# Side-chain swaps in a minibinder against a Flavobacteriaceae serine/threonine protein phosphatase

A loop phenylalanine, next in sequence to a tyrosine, marked the site covered by a 79-residue helical minibinder on a serine/threonine protein phosphatase from Flavobacteriaceae. The complexes were modeled, and all binding outcomes were predicted from them rather than measured.

Target sequence: MRTLVVGDVHSGIRALEQLMDRANVSPEDHIIFLGDYVDGWSTAVETIDFLIQIKDTHNCTFIRGNHDELCREWLLTQRENPQWLAHGGTATRQSYLDANKDKWALHLDFYAGLENYHLANDNRLYLHAGYTNLKGIDFEYFEQSFYWDRTLWELATALSPDLEPTDPRFPKRLTHYKEVFIGHTPISKIKAVPPQNAANVWNVDTGAAFMGKLTMMDANTKEFWQSDPVHTFYPGERGRN

Starting binder: REDVLKALEKFFWEVNFIIDILFDNDDDPETVEALRKFIQKVEDYLDENPDASDDEIYEYVKQLYEEYKDHPYFKEVLN

Co-folded model of the target and the binder:
Amino acid sequence: MRTLVVGDVHSGIRALEQLMDRANVSPEDHIIFLGDYVDGWSTAVETIDFLIQIKDTHNCTFIRGNHDELCREWLLTQRENPQWLAHGGTATRQSYLDANKDKWALHLDFYAGLENYHLANDNRLYLHAGYTNLKGIDFEYFEQSFYWDRTLWELATALSPDLEPTDPRFPKRLTHYKEVFIGHTPISKIKAVPPQNAANVWNVDTGAAFMGKLTMMDANTKEFWQSDPVHTFYPGERGRN
Amino acid sequence: REDVLKALEKFFWEVNFIIDILFDNDDDPETVEALRKFIQKVEDYLDENPDASDDEIYEYVKQLYEEYKDHPYFKEVLN
């Protein structure tokens, strides 16, 4: 059984369909989506519809991203959030306004069921963004850090590759899990790049909302597949650029 | 303890949202760092003081605010 990790989608359903075909995804695979399913391209409702559909036919884990929670708050309250709208939310809002209102209730159930993180039996951690507590995820006081933090990736990338985990100077925050898989902080907004590793952290956000590609990665083998650049499926649209 | 933590959670939701906007625009890294440090110091206090009362937590946050009070976002916590 493969464990397949999918980076930020940002409403890029057309790219996601291509990617699942390229990786030859089957019902026997465990698919872990790292969040940010919406905000960017024009097909937000279609993206969530697809995820709900494959939840019934595949073994899926759906992690909460910060954009998913922003969308959920808008669906529940109808409060206009100018910052959300400026950062990809305008297309998502329009997608829901164009959709049948029966979709709203169905999609709110999907958003409510998202997981803040997934800790596998092999001690691999999967979450949208990161955690801030020196003692790991069980000690996080503010759960929104799991989908908002950028400091885990920043720490990992600043670390000398020569620093041994047994060295007293090695950051305690990076010692709790075999590996950590994250999205949220795009490796690049301006070009297509492969997923990246620093310390025990793998960043799978290869810029799908911007000029990059959507990535799927095997958590064990580190083999990965990518869509074509996502923007090529959405001519004339900006995404989050 | 629960009432103060709920108030802090609401505040930190707004702070994290602002940090993300500043990050996306490559804007004001000093404010981003200050906001992150404030959050980290509150978390460190909670770790070191698991039995602290709501009043003790509030007084610590108030003390910490004096260090950061010139930043616009921190003024909103006390108003």

That phenylalanine, target Phe142, lay against Leu8 and Phe12 of the binder's first helix and Glu43 and Leu46 of its second. Binder Asp47 hydrogen-bonded to target Asn133 and Tyr141. The first helix continued across target Trp148 to a basic patch formed by Arg150, Lys189 and Arg240. Each round applied one or more swaps to the best binder so far, called the parent.

## The aromatic loop and the basic patch

In round 1, L8K/N16Y/D47N was predicted to leave the parent as the better binder. Binder Leu8 had rested on target Phe142 and binder Asn16 on target Trp148, while Asp47 had bonded to the target's Asn133 and Tyr141. The variant could not be placed reliably, so a charged lysine beside the phenyl ring was only one possible cause.

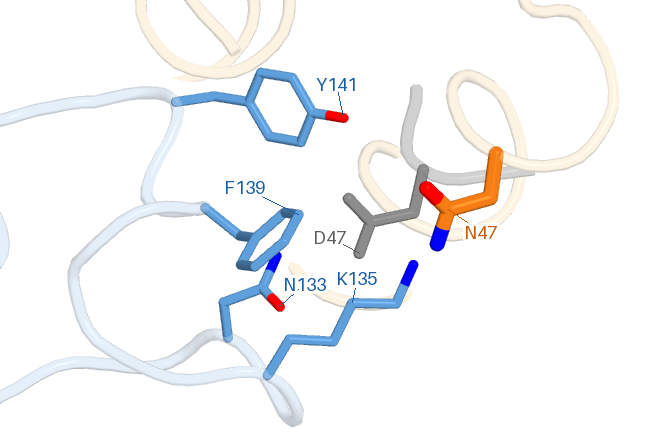
D47N overlaid on the parent's pose, with the old side chain gray, the new one orange, and target Asn133, Lys135, Phe139 and Tyr141 blue. Here and below, any dashes link polar atoms that lie close in one sampled model; the text follows the consensus of the predictions, so the two can differ.

The model indicated that Q40F, in round 2, strengthened the interface, and the variant became the parent. Gln40, on the binder's second helix, had only grazed target Thr132. The phenylalanine made no persistent contact in this complex, so the contacts did not explain the gain.

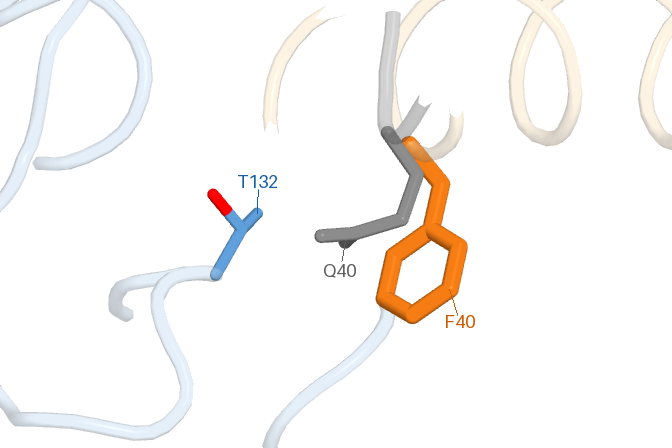
Q40F shown with target Thr132.

Round 3, L5V/D24Q/D47E, was computed to be strongly unfavorable and was discarded. Binder Leu5 had brushed target Phe142, and binder Asp24 had formed salt bridges with target Lys189 and Arg240. Glutamine removed that charge, while glutamate lengthened the acid facing target Asn133 and Tyr141. With no dependable pose, these effects could not be separated.

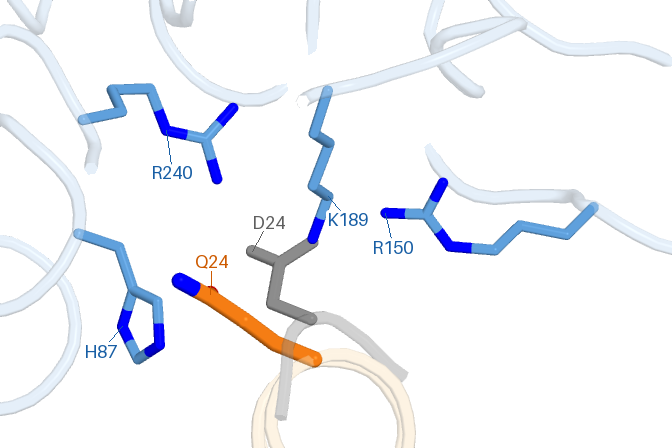
D24Q shown with target His87, Arg150, Lys189 and Arg240.

Predicted binding after L8E, in round 4, was much weaker, and the parent was retained. Binder Leu8 had packed against target Phe142, whereas the glutamate variant found no convincing placement. A carboxylate is costly to strip of water and gains little from a phenyl ring, which suggested that this position needed a nonpolar side chain.

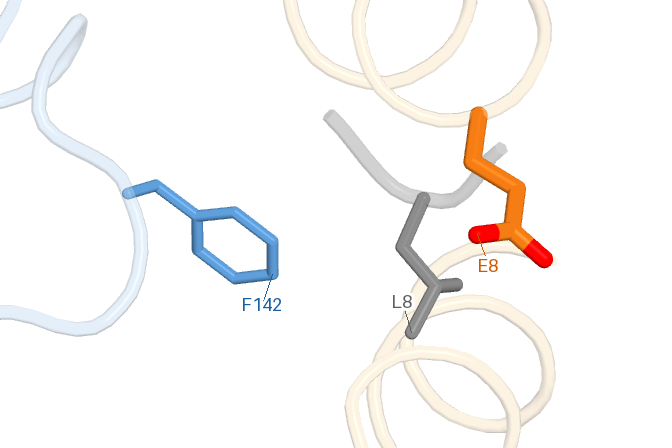
L8E shown with target Phe142.

## Along the first helix

With E9D/F17M/D24N/V77I applied in round 5, the parent was outperformed in the prediction, and all four swaps were carried forward. Binder Glu9 had made a backbone hydrogen bond with target Gln144; the shorter Asp9 lay against target Phe142 and bonded to the main chain of Glu143 and Gln144. Binder Asn16 also gained a bond to Gln144.

Binder Met17 kept target Gln83 and Trp148 but gave up Leu70, Asn81 and Trp84. Binder Asn24 lacked the aspartate's salt bridges, Phe23 left target Thr185, and position 77 stayed off the interface. The new hydrogen bonds may have outweighed these losses, although no swap was isolated.

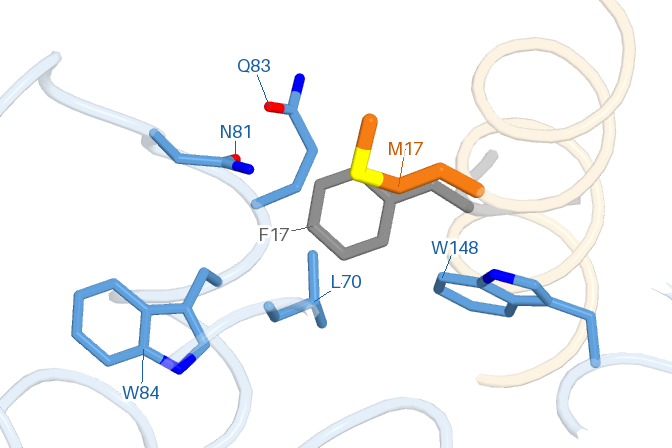
F17M shown with target Leu70, Asn81, Gln83, Trp84 and Trp148.

According to the model, L5M in round 6 weakened the interface, and it was not kept. Binder Leu5 had touched target Phe142, and methionine reached Tyr141 as well. However, binder Asp9 lost its packing on Phe142 and its bonds to the target backbone, which probably cost more than the added contact returned.

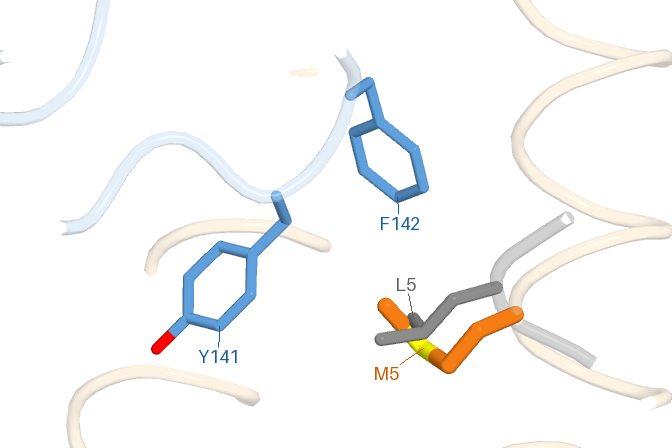
L5M shown with target Tyr141 and Phe142.

In round 7, D9Q was predicted to be unfavorable, so Asp9 stayed. Glutamine packed against target Glu143 and bonded with it and Gln144, but no longer touched Phe142. Binder Trp13 and Asn16 lost contact with target Gln144, as did Met17 with target Gln83. The longer side chain may have shifted how the helix sat.

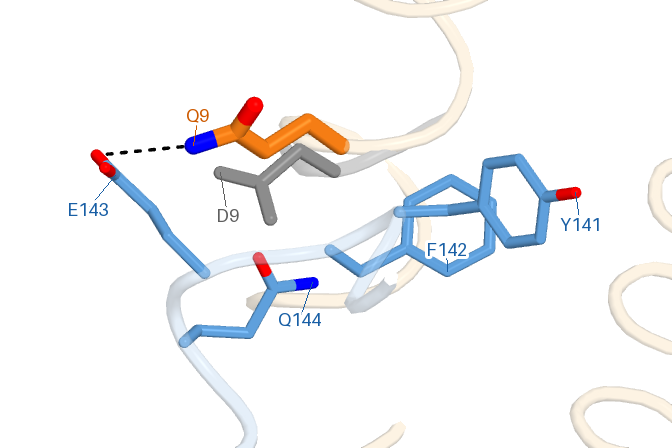
D9Q shown with target Tyr141, Phe142, Glu143 and Gln144.

## The two ends of the interface

Modeled binding after D47Y, in round 8, was far weaker, and the swap was dropped. Tyrosine leaned on target Lys135 in place of the aspartate's hydrogen bonds to target Asn133 and Tyr141. Binder Leu46 also lost its backbone bond with Tyr141, and Phe40 its contact with target Thr151. The small acid appeared to fasten the second helix in a way that a bulky ring could not.

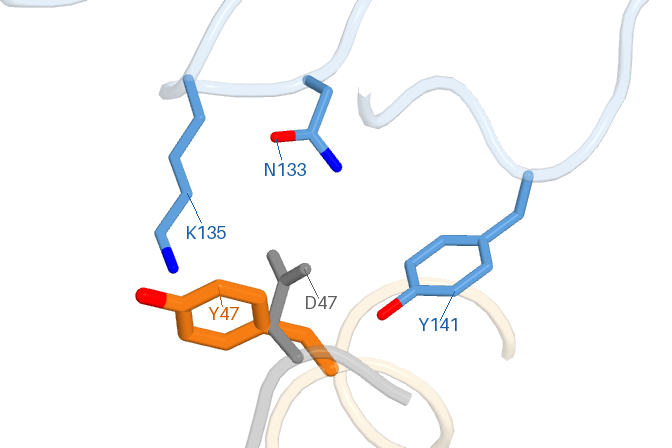
D47Y shown with target Asn133, Lys135 and Tyr141.

When L5M/N24T/D51K was applied in round 9, the parent remained the better predicted binder. Binder Thr24 made a backbone hydrogen bond with target Lys189, which asparagine had only skimmed, and loop position 51 stayed clear of the target. Met5 again reached target Tyr141, but Asp9 left target Phe142, and both Asp9 and Asn16 lost bonds to target Gln144, partly echoing round 6.

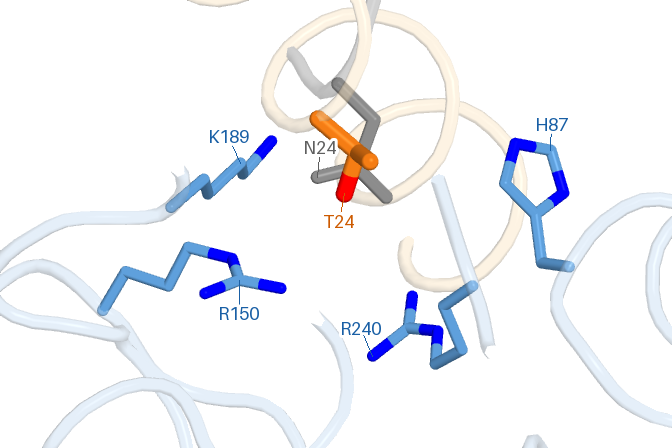
N24T shown with target His87, Arg150, Lys189 and Arg240.

For round 10, the model found that I21T/N25E/I39M strengthened the interface, giving a new parent. Binder Thr21 kept the isoleucine's contacts with target Gln83 and His87, polar neighbors that may suit a hydroxyl. Glu25 just reached that histidine, and position 39 made no lasting contact before or after. Binder Asp9 and Asn16 lost bonds to target Gln144, leaving the improvement poorly explained by contacts.

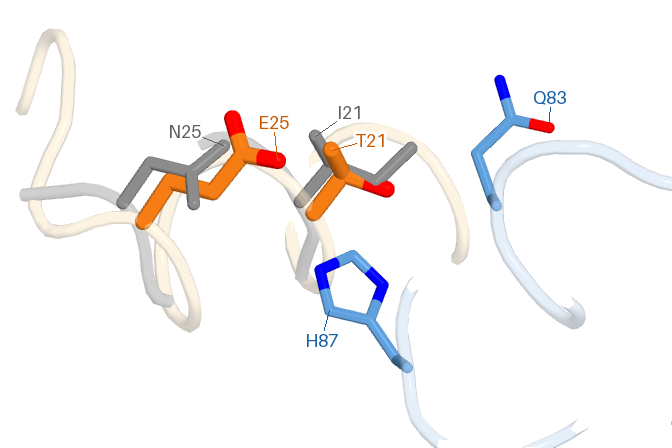
I21T/N25E shown with target Gln83 and His87.

## Around target Tyr141 and Phe142

The computed effect of D9N/F12L/T21I, in round 11, was highly unfavorable, and the parent stood. Binder Asn9 bonded to target Gln144 but lacked the aspartate's contacts with Phe142 and Glu143. Leu12 still met target Phe142, and Ile21 still met target Gln83 and His87. Phe142 lost binder Leu5 and gained binder Val42, so packing around the ring may have been disturbed, though the responsible swap was unresolved.

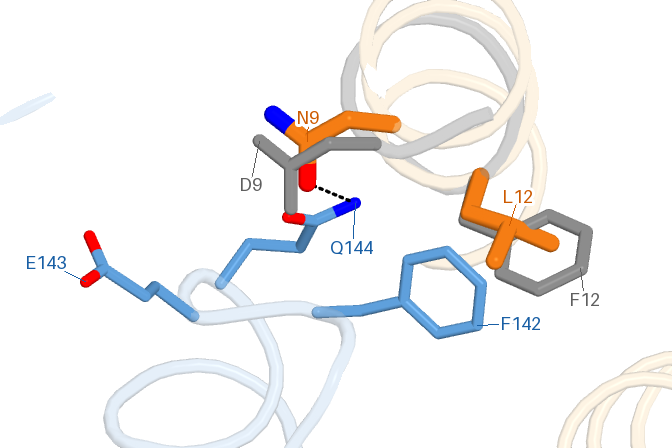
D9N/F12L shown with target Phe142, Glu143 and Gln144.

Binding after L8V/F40L/D47I, in round 12, was expected to be much weaker, and the set was rejected. No reliable complex emerged. Valine shortened the side chain facing target Phe142, leucine replaced a ring that by now rested on target Thr132 and Thr151, and isoleucine offered no side-chain bonds to target Asn133 or Tyr141. Any of these could have contributed.

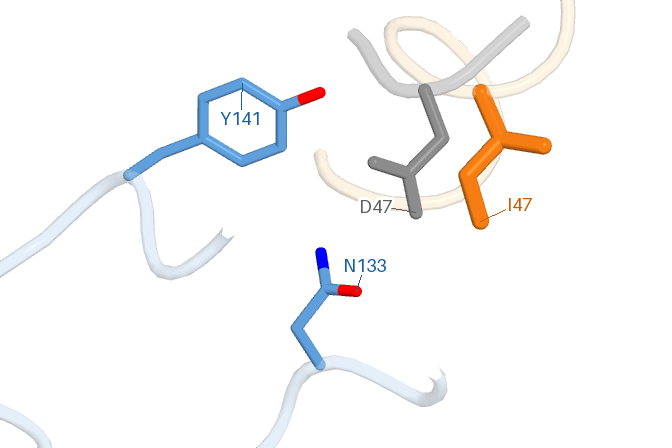
D47I overlaid on the parent's pose, with target Asn133 and Tyr141.

With L5M applied in round 13, the variant was predicted to outperform the parent and replaced it. Methionine again added target Tyr141 to the leucine's contact with Phe142, but this time binder Asp9, Trp13 and Asn16 gained hydrogen bonds with target Gln144. The background differed from round 6 only by I21T/N25E/I39M, suggesting that the value of Met5 depended on how the rest of the helix was seated.

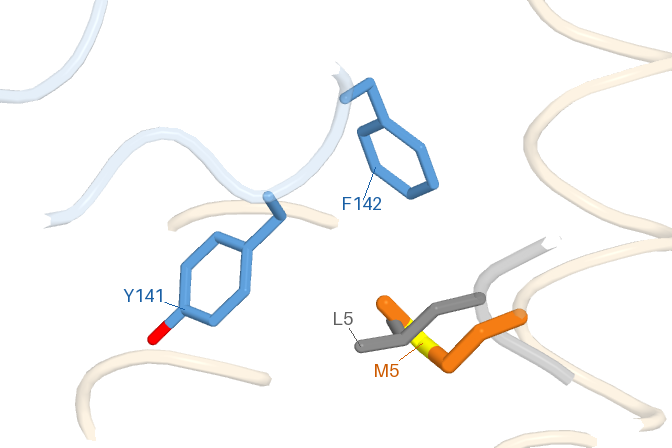
L5M shown with the target's Tyr141 and Phe142.

In the model for round 14, L8F weakened the interface, so Leu8 was kept. Unlike leucine, the new ring did not stay in contact with target Phe142, which met binder Val42 instead. Binder Met5 lost target Tyr141, Asp9 a bond to target Gln144, and Asn24 a bond to target Arg240. Position 8 seemed to require a particular size and shape as well as hydrophobicity.

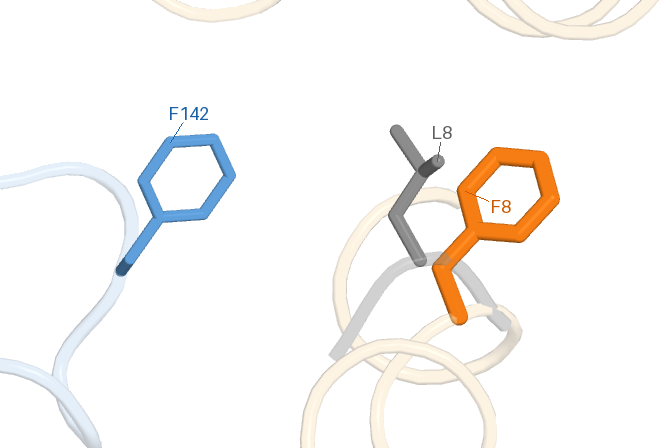
L8F shown with target Phe142.

## The Trp148 helix of the target and the binder's periphery

Round 15, D20V/R36F/L46A, was strongly unfavorable in the prediction and was set aside. Binder Asp20 had lain on target Trp148 and paired with Arg150. Binder Arg36 had touched target Thr151 and paired with Glu154, and binder Leu46 had packed against target Tyr141 and Phe142. The swaps removed charge pairing and nonpolar bulk together, and no trustworthy pose was available to distinguish their effects.

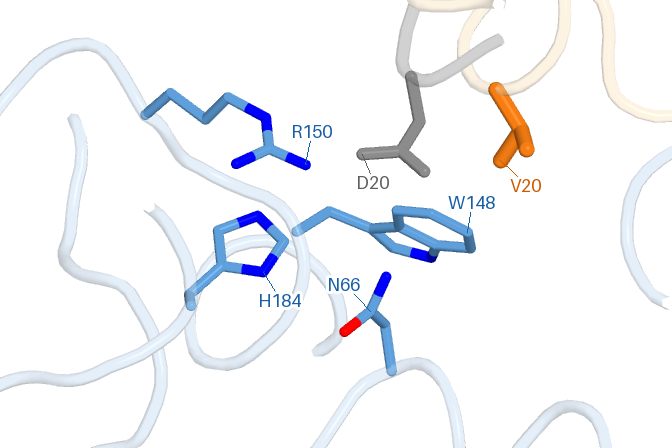
D20V overlaid on the parent's pose, with target Asn66, Trp148, Arg150 and His184.

Computed binding after K75R, in round 16, was about the same, and the parent was unchanged. The swap conserved a positive charge on the binder's fourth helix, where neither side chain held a contact with the target.

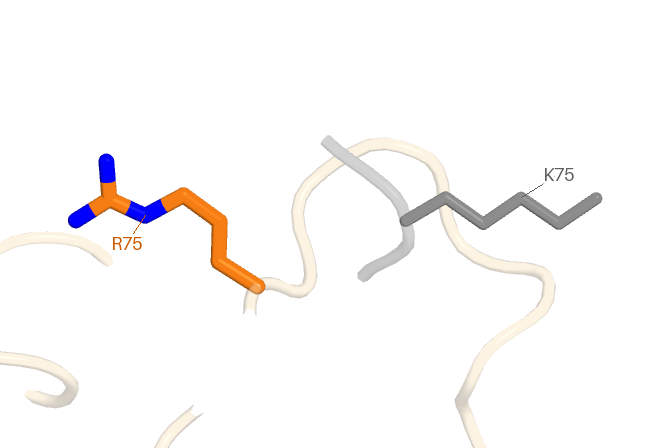
K75R with the parent overlaid on the new pose and no target residue near enough to draw.

Once F11I/R36Q/Q63E was applied in round 17, the parent was surpassed in predicted binding, and the swaps were adopted. Binder Gln36 kept target Thr151 but lost the salt bridge to Glu154, which therefore appeared dispensable. Positions 11 and 63 had no regular target contact in either design. Binder Asn24 gained a backbone bond with target Lys189, perhaps through a small repositioning, but no single swap could be credited.

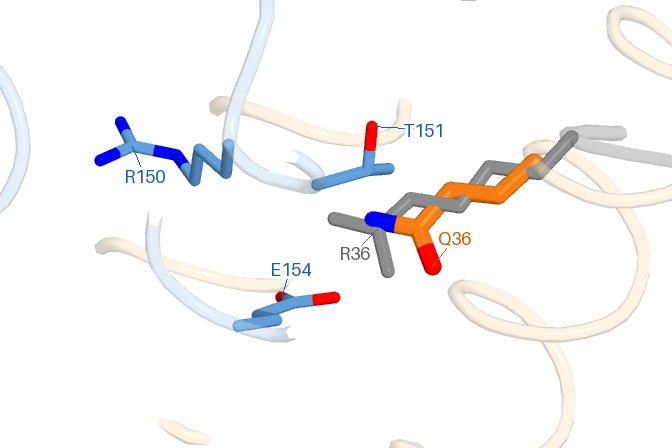
R36Q shown with target Arg150, Thr151 and Glu154.

The model indicated that I18A/D70G/K75R, in round 18, left the interface about as strong as before, and the swaps were not adopted. None of these binder positions engaged the target consistently. A new hydrogen bond from binder Asn24 to target His87 brought no evident benefit.

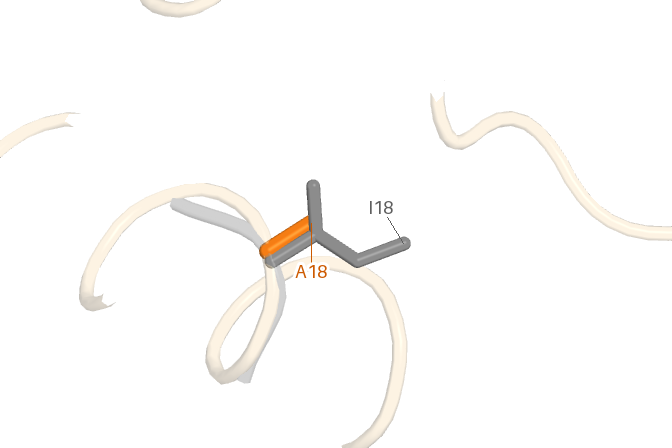
I18A, with no target residue near enough to draw.

## The whole interface

The best design came from round 17. It carried L5M/E9D/F11I/F17M/I21T/D24N/N25E/R36Q/I39M/Q40F/Q63E/V77I, had a confidently modeled interface, and was predicted to bind far better than the starting binder.

Final binder: REDVMKALDKIFWEVNMIIDTLFNEDDDPETVEALQKFMFKVEDYLDENPDASDDEIYEYVKELYEEYKDHPYFKEILN

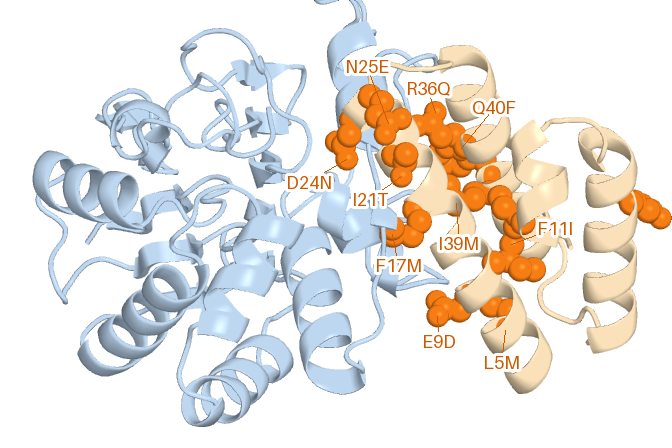
The final complex, with the target pale blue, the binder pale orange, and side chains that differ from the start as orange spheres.

The predictions favored a fitted nonpolar surface around target Tyr141 and Phe142, built from binder Leu8, Phe12 and Leu46. Met5 helped only when the nearby hydrogen bonds to target Gln144 were present. Short acids were preferred on either side: Asp47 for target Asn133 and Tyr141, and Asp9 near target Gln144. Single swaps supported Leu8, Asp9 and Asp47, as well as Phe40, which ended up against target Thr132 and Thr151.

Farther along, binder Trp13, Asn16, Met17 and Asp20 covered target Trp148, and Asp20 paired with target Arg150, although none was tested alone. Small polar residues at binder positions 21 and 24 were compatible with the region around target His87, and the original salt bridges at 24 and 36 were not required. The predictions argued against a charge or an aromatic ring at position 8, a longer amide at 9, and a bulky replacement at 47, where every variant lacking aspartate fared worse.